# Mutating a nanobody against a Thioalkalivibrio cupin

The target is a cupin type-2 domain-containing protein from Thioalkalivibrio.

Target sequence: MATRHARPGEVVDLATWGDELPGAHSKTIAKQTHMELARIVLRAGESWEAHRVDGPLVFQCLSGRFRFRVGSEDRLLTAGQLLYLQGGEVHAVHAQTDATALLTILFT

Starting nanobody, numbered sequentially along the chain: QVQLVESGGGLVQAGGSLRLSCAASGSISDEDRMGWYRQAPGKQRELVAAIQLSGIIVYADSVKGRFTLSRDNAKNTVYLQMNSLKPEDTAVYYCNVFKDGDYWGQGTQVTVSS

The predicted pose of the binder on its target:
Amino acid sequence: MATRHARPGEVVDLATWGDELPGAHSKTIAKQTHMELARIVLRAGESWEAHRVDGPLVFQCLSGRFRFRVGSEDRLLTAGQLLYLQGGEVHAVHAQTDATALLTILFT
Amino acid sequence: QVQLVESGGGLVQAGGSLRLSCAASGSISDEDRMGWYRQAPGKQRELVAAIQLSGIIVYADSVKGRFTLSRDNAKNTVYLQMNSLKPEDTAVYYCNVFKDGDYWGQGTQVTVSS
Repeated sequence: MATRHARPGEVVDLATWGDELPGAHSKTIAKQTHMELARIVLRAGESWEAHRVDGPLVFQCLSGRFRFRVGSEDRLLTAGQLLYLQGGEVHAVHAQTDATALLTILFT
Repeated sequence: QVQLVESGGGLVQAGGSLRLSCAASGSISDEDRMGWYRQAPGKQRELVAAIQLSGIIVYADSVKGRFTLSRDNAKNTVYLQMNSLKPEDTAVYYCNVFKDGDYWGQGTQVTVSS
């Protein structure tokens, strides 16, 4: 089964994007010159190491519960909630439950 | 397809260190996931650490702060530095690449004695 990006105008089902692949991993939806979209999957007890990206990002919880760290402060995200960061802000993410999110990165 | 060559497992005393390496052949992109899973007897295979999405590193809680994943992009190789090893780290460690599906190495035994 081949990994693919969504085409412009293609409807993407965020509940199931990438579920056709074993293991239900995070998967890029689209990677364009000025924008990247990905569906993020983390299992309970998994963490993104602290990092930053050059452009602004939006992190939208689709299911489950994340603890999102920016600087020294944590905050919780549950389904239907999002946050955004400016480019260059260091952040880390921890899944308190099995959880999914939509990640959007903008490149300016 | 992808072929994986693992090395670095073995027997070590608690508190010791080991370094695992995995070289992947074939075409690997920055969107592909590379990393390590482990499976102890009677347990499900679990993520240890992986790199994906253009350089984002994921760790399991049980190893965070003790294990460090790194990548040599020129050689399509990932390394797992395992410090402060504990008996509960005893498992078969599998290299994994996720591309158009999961590709697995043969596994390397890590045994941490108390």

Every structure and every change in binding here is predicted, not measured.

## I57R/Y59M/D102Y

This variant is predicted to bind worse than the starting design, which remains the incumbent. In CDR2, Arg57 and Met59 keep their backbone hydrogen bonds to target Glu49 and Ser47, and Arg57 adds packing against Glu49. In CDR3, Tyr102 retains the hydrogen bond to target His25 and leans on His25 and Pro22. Elsewhere, binder Asp30 loses its salt bridge to target Lys31, but the contacts give no clear cause for the decline.

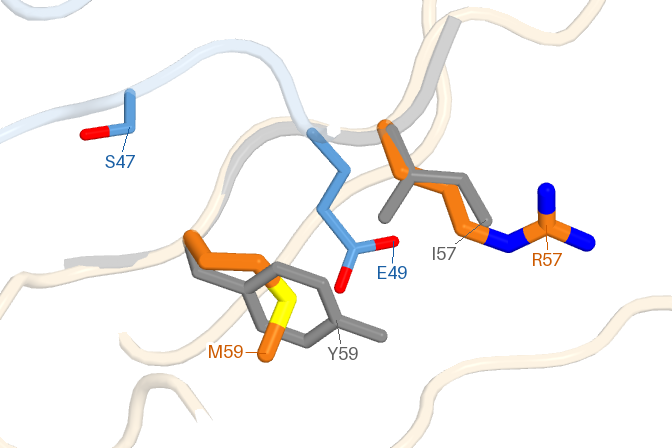
Y59M and I57R beside target Ser47 and Glu49, with old side chains gray, new ones orange and target residues blue. Throughout, dashed lines are the polar contacts of just the one model drawn; the text counts only contacts that most of the models share.

## E31W/Q52P/I56R

Predicted affinity after E31W/Q52P/I56R stands far below the incumbent's, and the complex cannot be modelled reliably. In the incumbent, CDR1's Glu31 hydrogen-bonds to target His5, while CDR2's Ile56 rests against target Trp48 and His51. Bulky tryptophan and charged arginine may suit these sites poorly, and proline may distort CDR2.

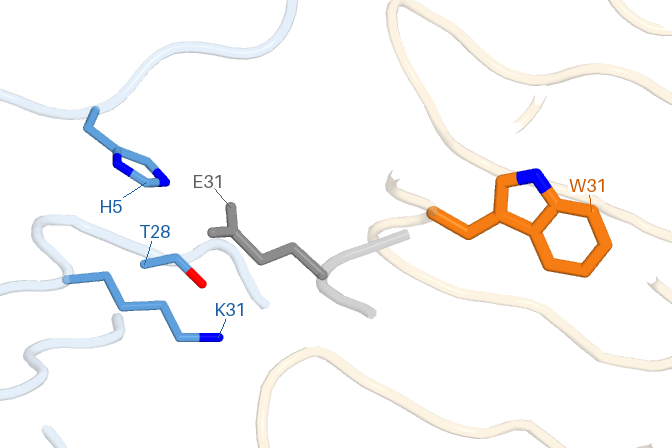
E31W laid onto the earlier design's pose, near target His5, Thr28 and Lys31.

## I57K/F98Y/D102E

Tighter binding is computed for this variant, which becomes the incumbent. Lys57 keeps the backbone bond to target Glu49 and now lies against that residue, placing a positive side chain near an acid. The CDR3 mutations are conservative: Tyr98 still contacts target Leu21 and His25, and Glu102 still hydrogen-bonds to His25. No single mutation can take the credit.

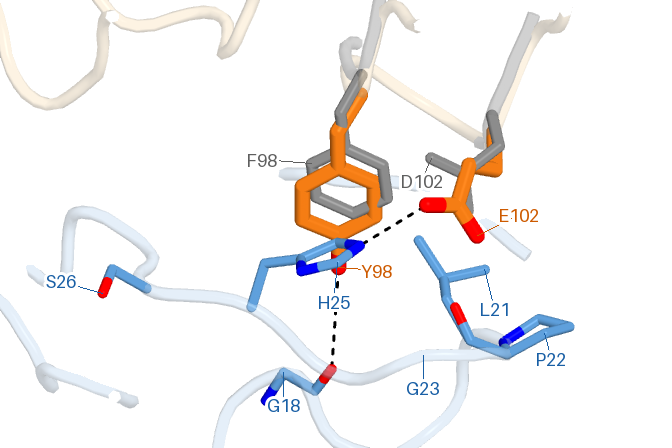
F98Y and D102E beside target Leu21, Pro22, His25 and their neighbours.

## S54L/Y59R

The S54L/Y59R variant is predicted to bind better and is carried forward. In CDR2, Ser54 only grazes target Lys31, whereas Leu54 reaches Glu36 and Ile105 on the target's strands. Arg59 preserves the backbone bond to target Ser47 and adds a salt bridge to Glu49. Binder Leu53 also gains target Lys27 and Ala38, and binder Val58 shifts from target Leu42 to Trp48. Hydrophobic packing and charge pairing may both contribute.

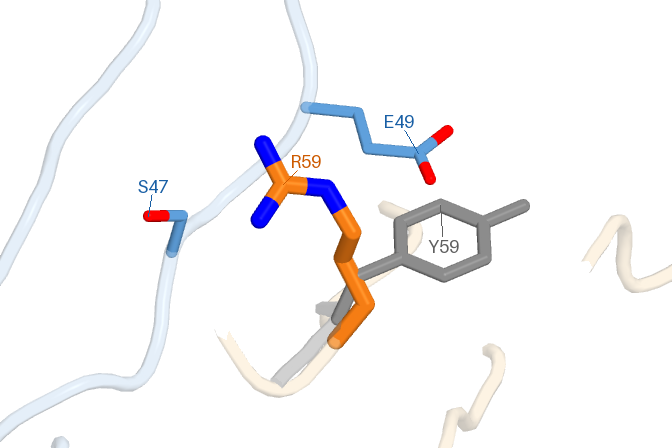
Y59R beside target Ser47 and Glu49.

## D32R/R33T

Modelled affinity after D32R/R33T falls below the incumbent's. In CDR1, Arg32 loses aspartate's faint contact with target Ala2, and the short Thr33 only brushes target His25, against which arginine lies. The binder's Asp30 also loses target Lys31, and its Glu31 loses target Thr28, suggesting a wider disturbance of the loop.

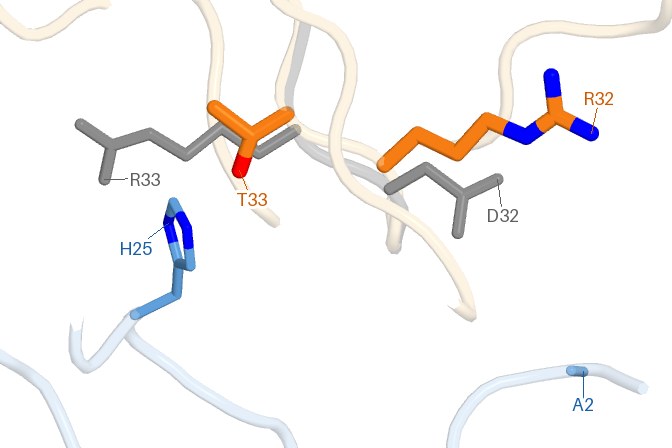
D32R and R33T near target Ala2 and His25.

## L54F/R59E/D100S

Much weaker binding is computed for this variant. Phe54 contacts target Ala38, Trp48, Leu103 and Ile105, though its neighbour Leu53 loses Ala38. Glu59 keeps the backbone bond to target Ser47 but replaces the salt bridge with a like charge beside Glu49. In CDR3, Ser100 retains little of aspartate's contact with target Met1. Repulsion is a plausible cause, although it is not isolated.

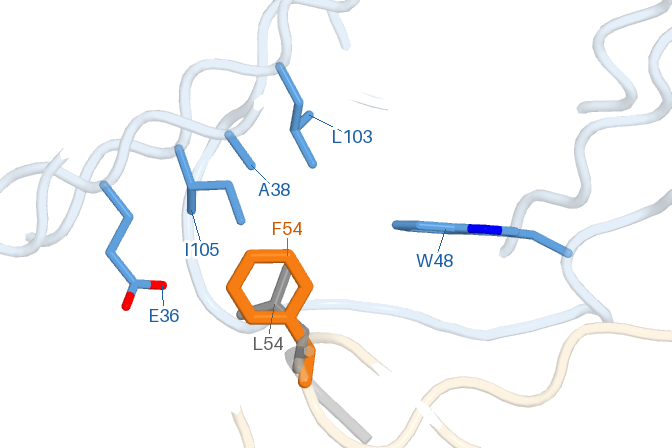
L54F among target Glu36, Ala38, Trp48, Leu103 and Ile105.

## D30N/D100G

This variant is predicted to bind about as well as the incumbent, which stays. Neutral Asn30 gives up the salt bridge to target Lys31, and Gly100 has no lasting contact in place of the one with target Met1. Neither interaction appears essential, unless the two mutations offset each other.

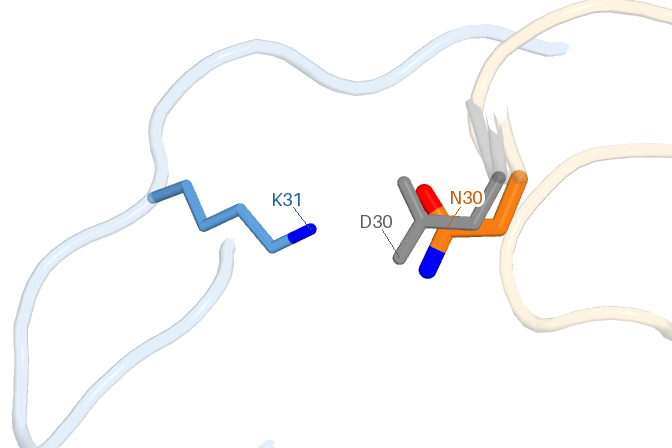
D30N beside target Lys31.

## R59Y/D100I

Expected affinity after R59Y/D100I lies below the incumbent's. Restoring Tyr59 keeps the backbone bond to target Ser47 but removes the salt bridge to Glu49, while Ile100 contacts target Met1 as aspartate does. Binder Leu53 loses target Ser26 and Lys27. The result is consistent with arginine helping at 59, although position 100 changes too.

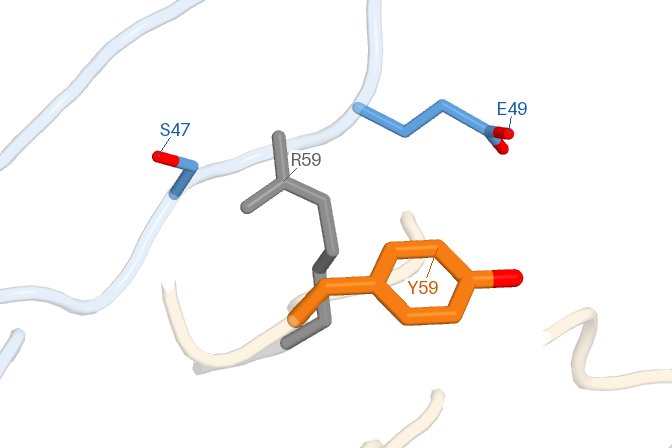
R59Y beside target Ser47 and Glu49.

## Q52Y/L54F/K57T

The calculation gives far weaker binding and no dependable binding mode. All three mutations lie in CDR2. Aromatic rings replace Gln52, which skims target Ser26 and Trp48, and Leu54, which meets Glu36 and Ile105. Threonine removes the positive charge near target Glu49. The two rings may crowd the interface, but the model is too uncertain to show this.

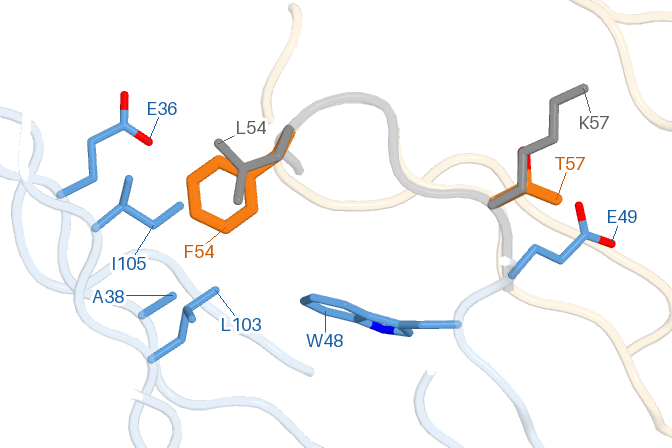
L54F and K57T with target Glu36, Ala38, Trp48, Glu49, Leu103 and Ile105.

## R33K/L53H

The R33K/L53H variant is predicted to bind about the same, so the incumbent is kept. Lys33 hydrogen-bonds to target His25, where arginine offers packing. His53 holds on to target Ala38 but loses leucine's contacts with Ser26 and Lys27. Either both mutations are tolerated, or a gain balances a loss.

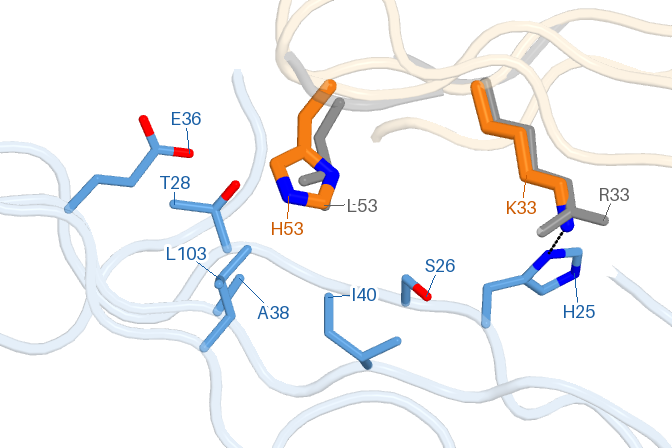
L53H and R33K near target His25, Ser26, Ala38 and their neighbours.

## D30E/L53N/L54F

Predicted affinity after these mutations drops far below the incumbent's. Glu30 keeps its charge but not the salt bridge to target Lys31. Small, polar Asn53 gives up target Ser26, Lys27 and Ala38 for glancing contacts, while Phe54 meets the same partners as leucine. Binder Glu31 also loses packing against target His5 and Thr28. Weakened packing in both CDR1 and CDR2 may explain the drop.

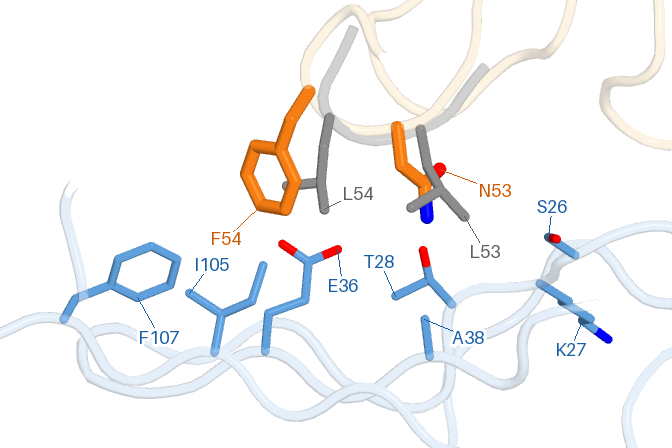
L53N and L54F near target Ser26, Lys27, Glu36, Ala38 and Ile105.

## V58D/R59G/Y98N

Far weaker binding is computed here, with no trustworthy placement on the target. Aspartate puts a charge where binder Val58 meets target Trp48, glycine removes the side chain that pairs with Glu49, and asparagine replaces the ring lying against Leu21 and His25. Any of these could be costly.

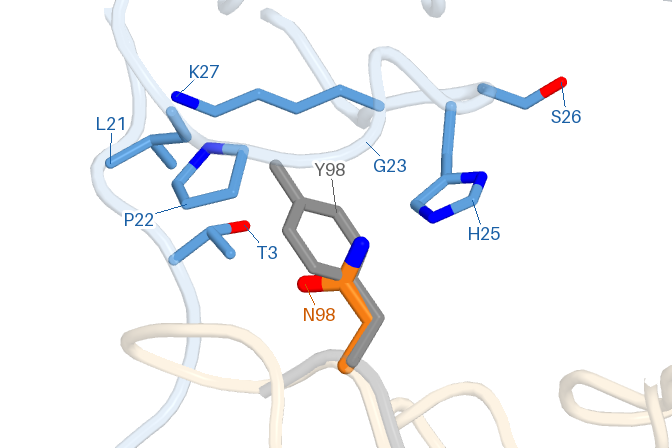
Y98N laid onto the earlier design's pose, near target Leu21, Pro22 and His25.

## L53Y/V58Y/E102Y

This variant is predicted to bind much worse, and its position on the target is unresolved. Tyrosines replace Leu53, which lies against target Ser26, Lys27 and Ala38; Val58, beside Trp48; and Glu102, which hydrogen-bonds to His25. Tyr102 makes that bond in an earlier variant, so crowding in CDR2 seems the likelier problem.

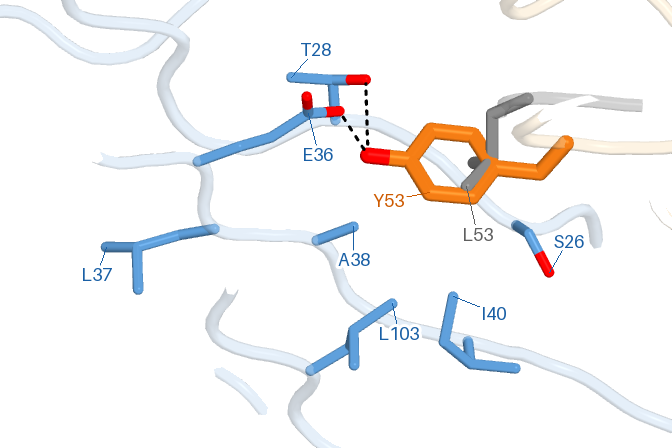
L53Y near target Ser26, Thr28, Ala38 and their neighbours.

## E31Q/R33P/D100L

Modelled affinity after E31Q/R33P/D100L sits well below the incumbent's, a large loss. Gln31 no longer holds target His5 or Thr28, Pro33 leaves His25, and Leu100 only skims the target's N-terminus. The Asp30 salt bridge to target Lys31 and the Tyr98 contact with target His25 also vanish. CDR1 appears to disengage, perhaps because of the lost charges or proline's constrained backbone.

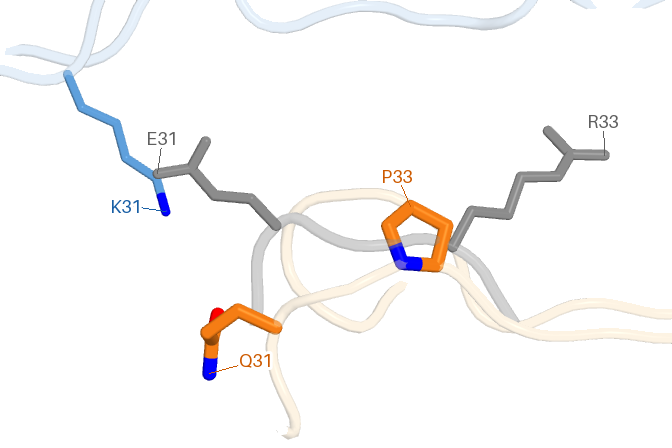
E31Q and R33P near target Lys31, with the old binder laid onto the new pose.

## R33S/R59P

Weaker binding is computed for R33S/R59P. Ser33 does not keep the contact with target His25. Pro59 loses both the salt bridge to target Glu49 and the backbone bond to Ser47. Proline has no backbone NH to donate, so it probably disrupts the pairing of CDR2 with this target strand.

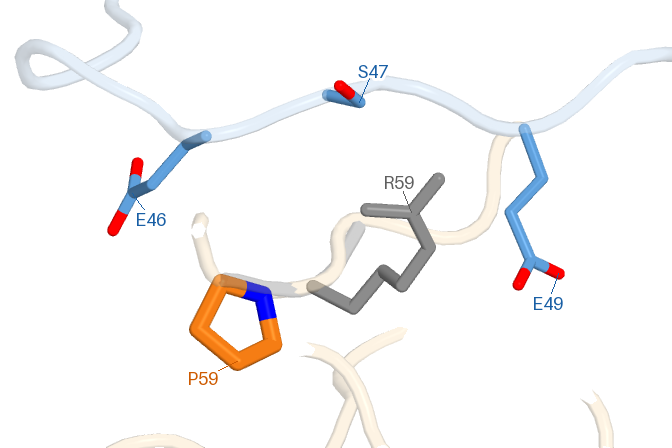
R59P near target Glu46, Ser47 and Glu49.

## R33T/Q52I/G101R

This variant is predicted to bind better and becomes the incumbent. The new side chains make only light contacts: Thr33 with target His25 and Ser26, Ile52 with Ser26 and Trp48, and CDR3's Arg101 with Leu21. Binder Glu31 gains a hydrogen bond to target Thr28, and Glu102 settles against target His25, while Val58 loses target Trp48. These shifts do not clearly explain the gain. R33T also occurs in the unfavourable D32R/R33T, so its companions evidently matter.

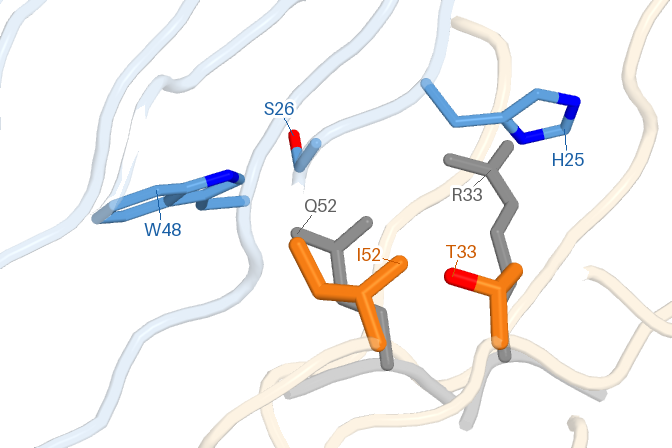
R33T and Q52I near target His25, Ser26 and Trp48.

## L53A/L54G/Y98S

Expected affinity after L53A/L54G/Y98S stands far below the incumbent's. All three side chains shrink, and none keeps a stable contact. Position 53 loses target Ser26, Lys27 and Ala38, position 54 loses Ile105, and position 98 loses His25. Binder Ile52 and Val58 move against target Trp48, which apparently cannot make up for the missing packing.

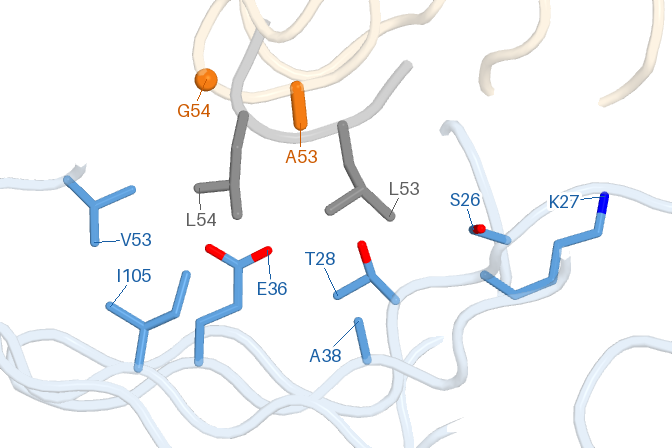
L53A and L54G near target Ser26, Lys27, Ala38 and Ile105.

## The resulting design

The best design carries R33T/Q52I/S54L/I57K/Y59R/F98Y/G101R/D102E. It is predicted to bind far better than the starting nanobody, with a confidently modelled interface.

Its sequence: QVQLVESGGGLVQAGGSLRLSCAASGSISDEDTMGWYRQAPGKQRELVAAIILLGIKVRADSVKGRFTLSRDNAKNTVYLQMNSLKPEDTAVYYCNVYKDREYWGQGTQVTVSS

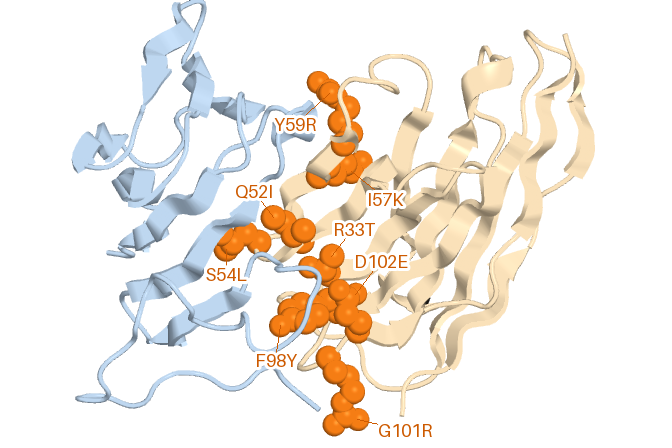
The final complex, with the target pale blue, the binder pale orange and side chains that differ from the start as orange spheres.

## What this target wants from a binder

The predictions favor an extended binder segment along target residues 45 to 49. Binder positions 57, 59 and 61 make backbone hydrogen bonds to target Glu49, Ser47 and Gly45, and Asp61 also bonds to His94. Lys57 and Arg59 suit the neighbourhood of acidic Glu49, although the Arg59 salt bridge is absent from the final model.

They also favor medium-sized hydrophobic side chains in CDR2: Leu53 against target Ser26, Lys27 and Ala38, Leu54 against Ile105, and Ile56 against Trp48 and His51. Histidine appears tolerable at 53.

Around target His25, the favored arrangement is an aromatic ring at binder position 98 and a hydrogen-bonding glutamate at 102. In CDR1, Glu31 bonds to target His5 and Thr28, whereas the Asp30 salt bridge seems dispensable, as does a side chain at 100.

The predictions disfavor variants with glutamate, glycine or proline at 59, phenylalanine at 54, very small residues at 53, 54 or 98, or a replacement for Glu31. Each of these appears only alongside other mutations, so they are patterns to avoid rather than established individual effects.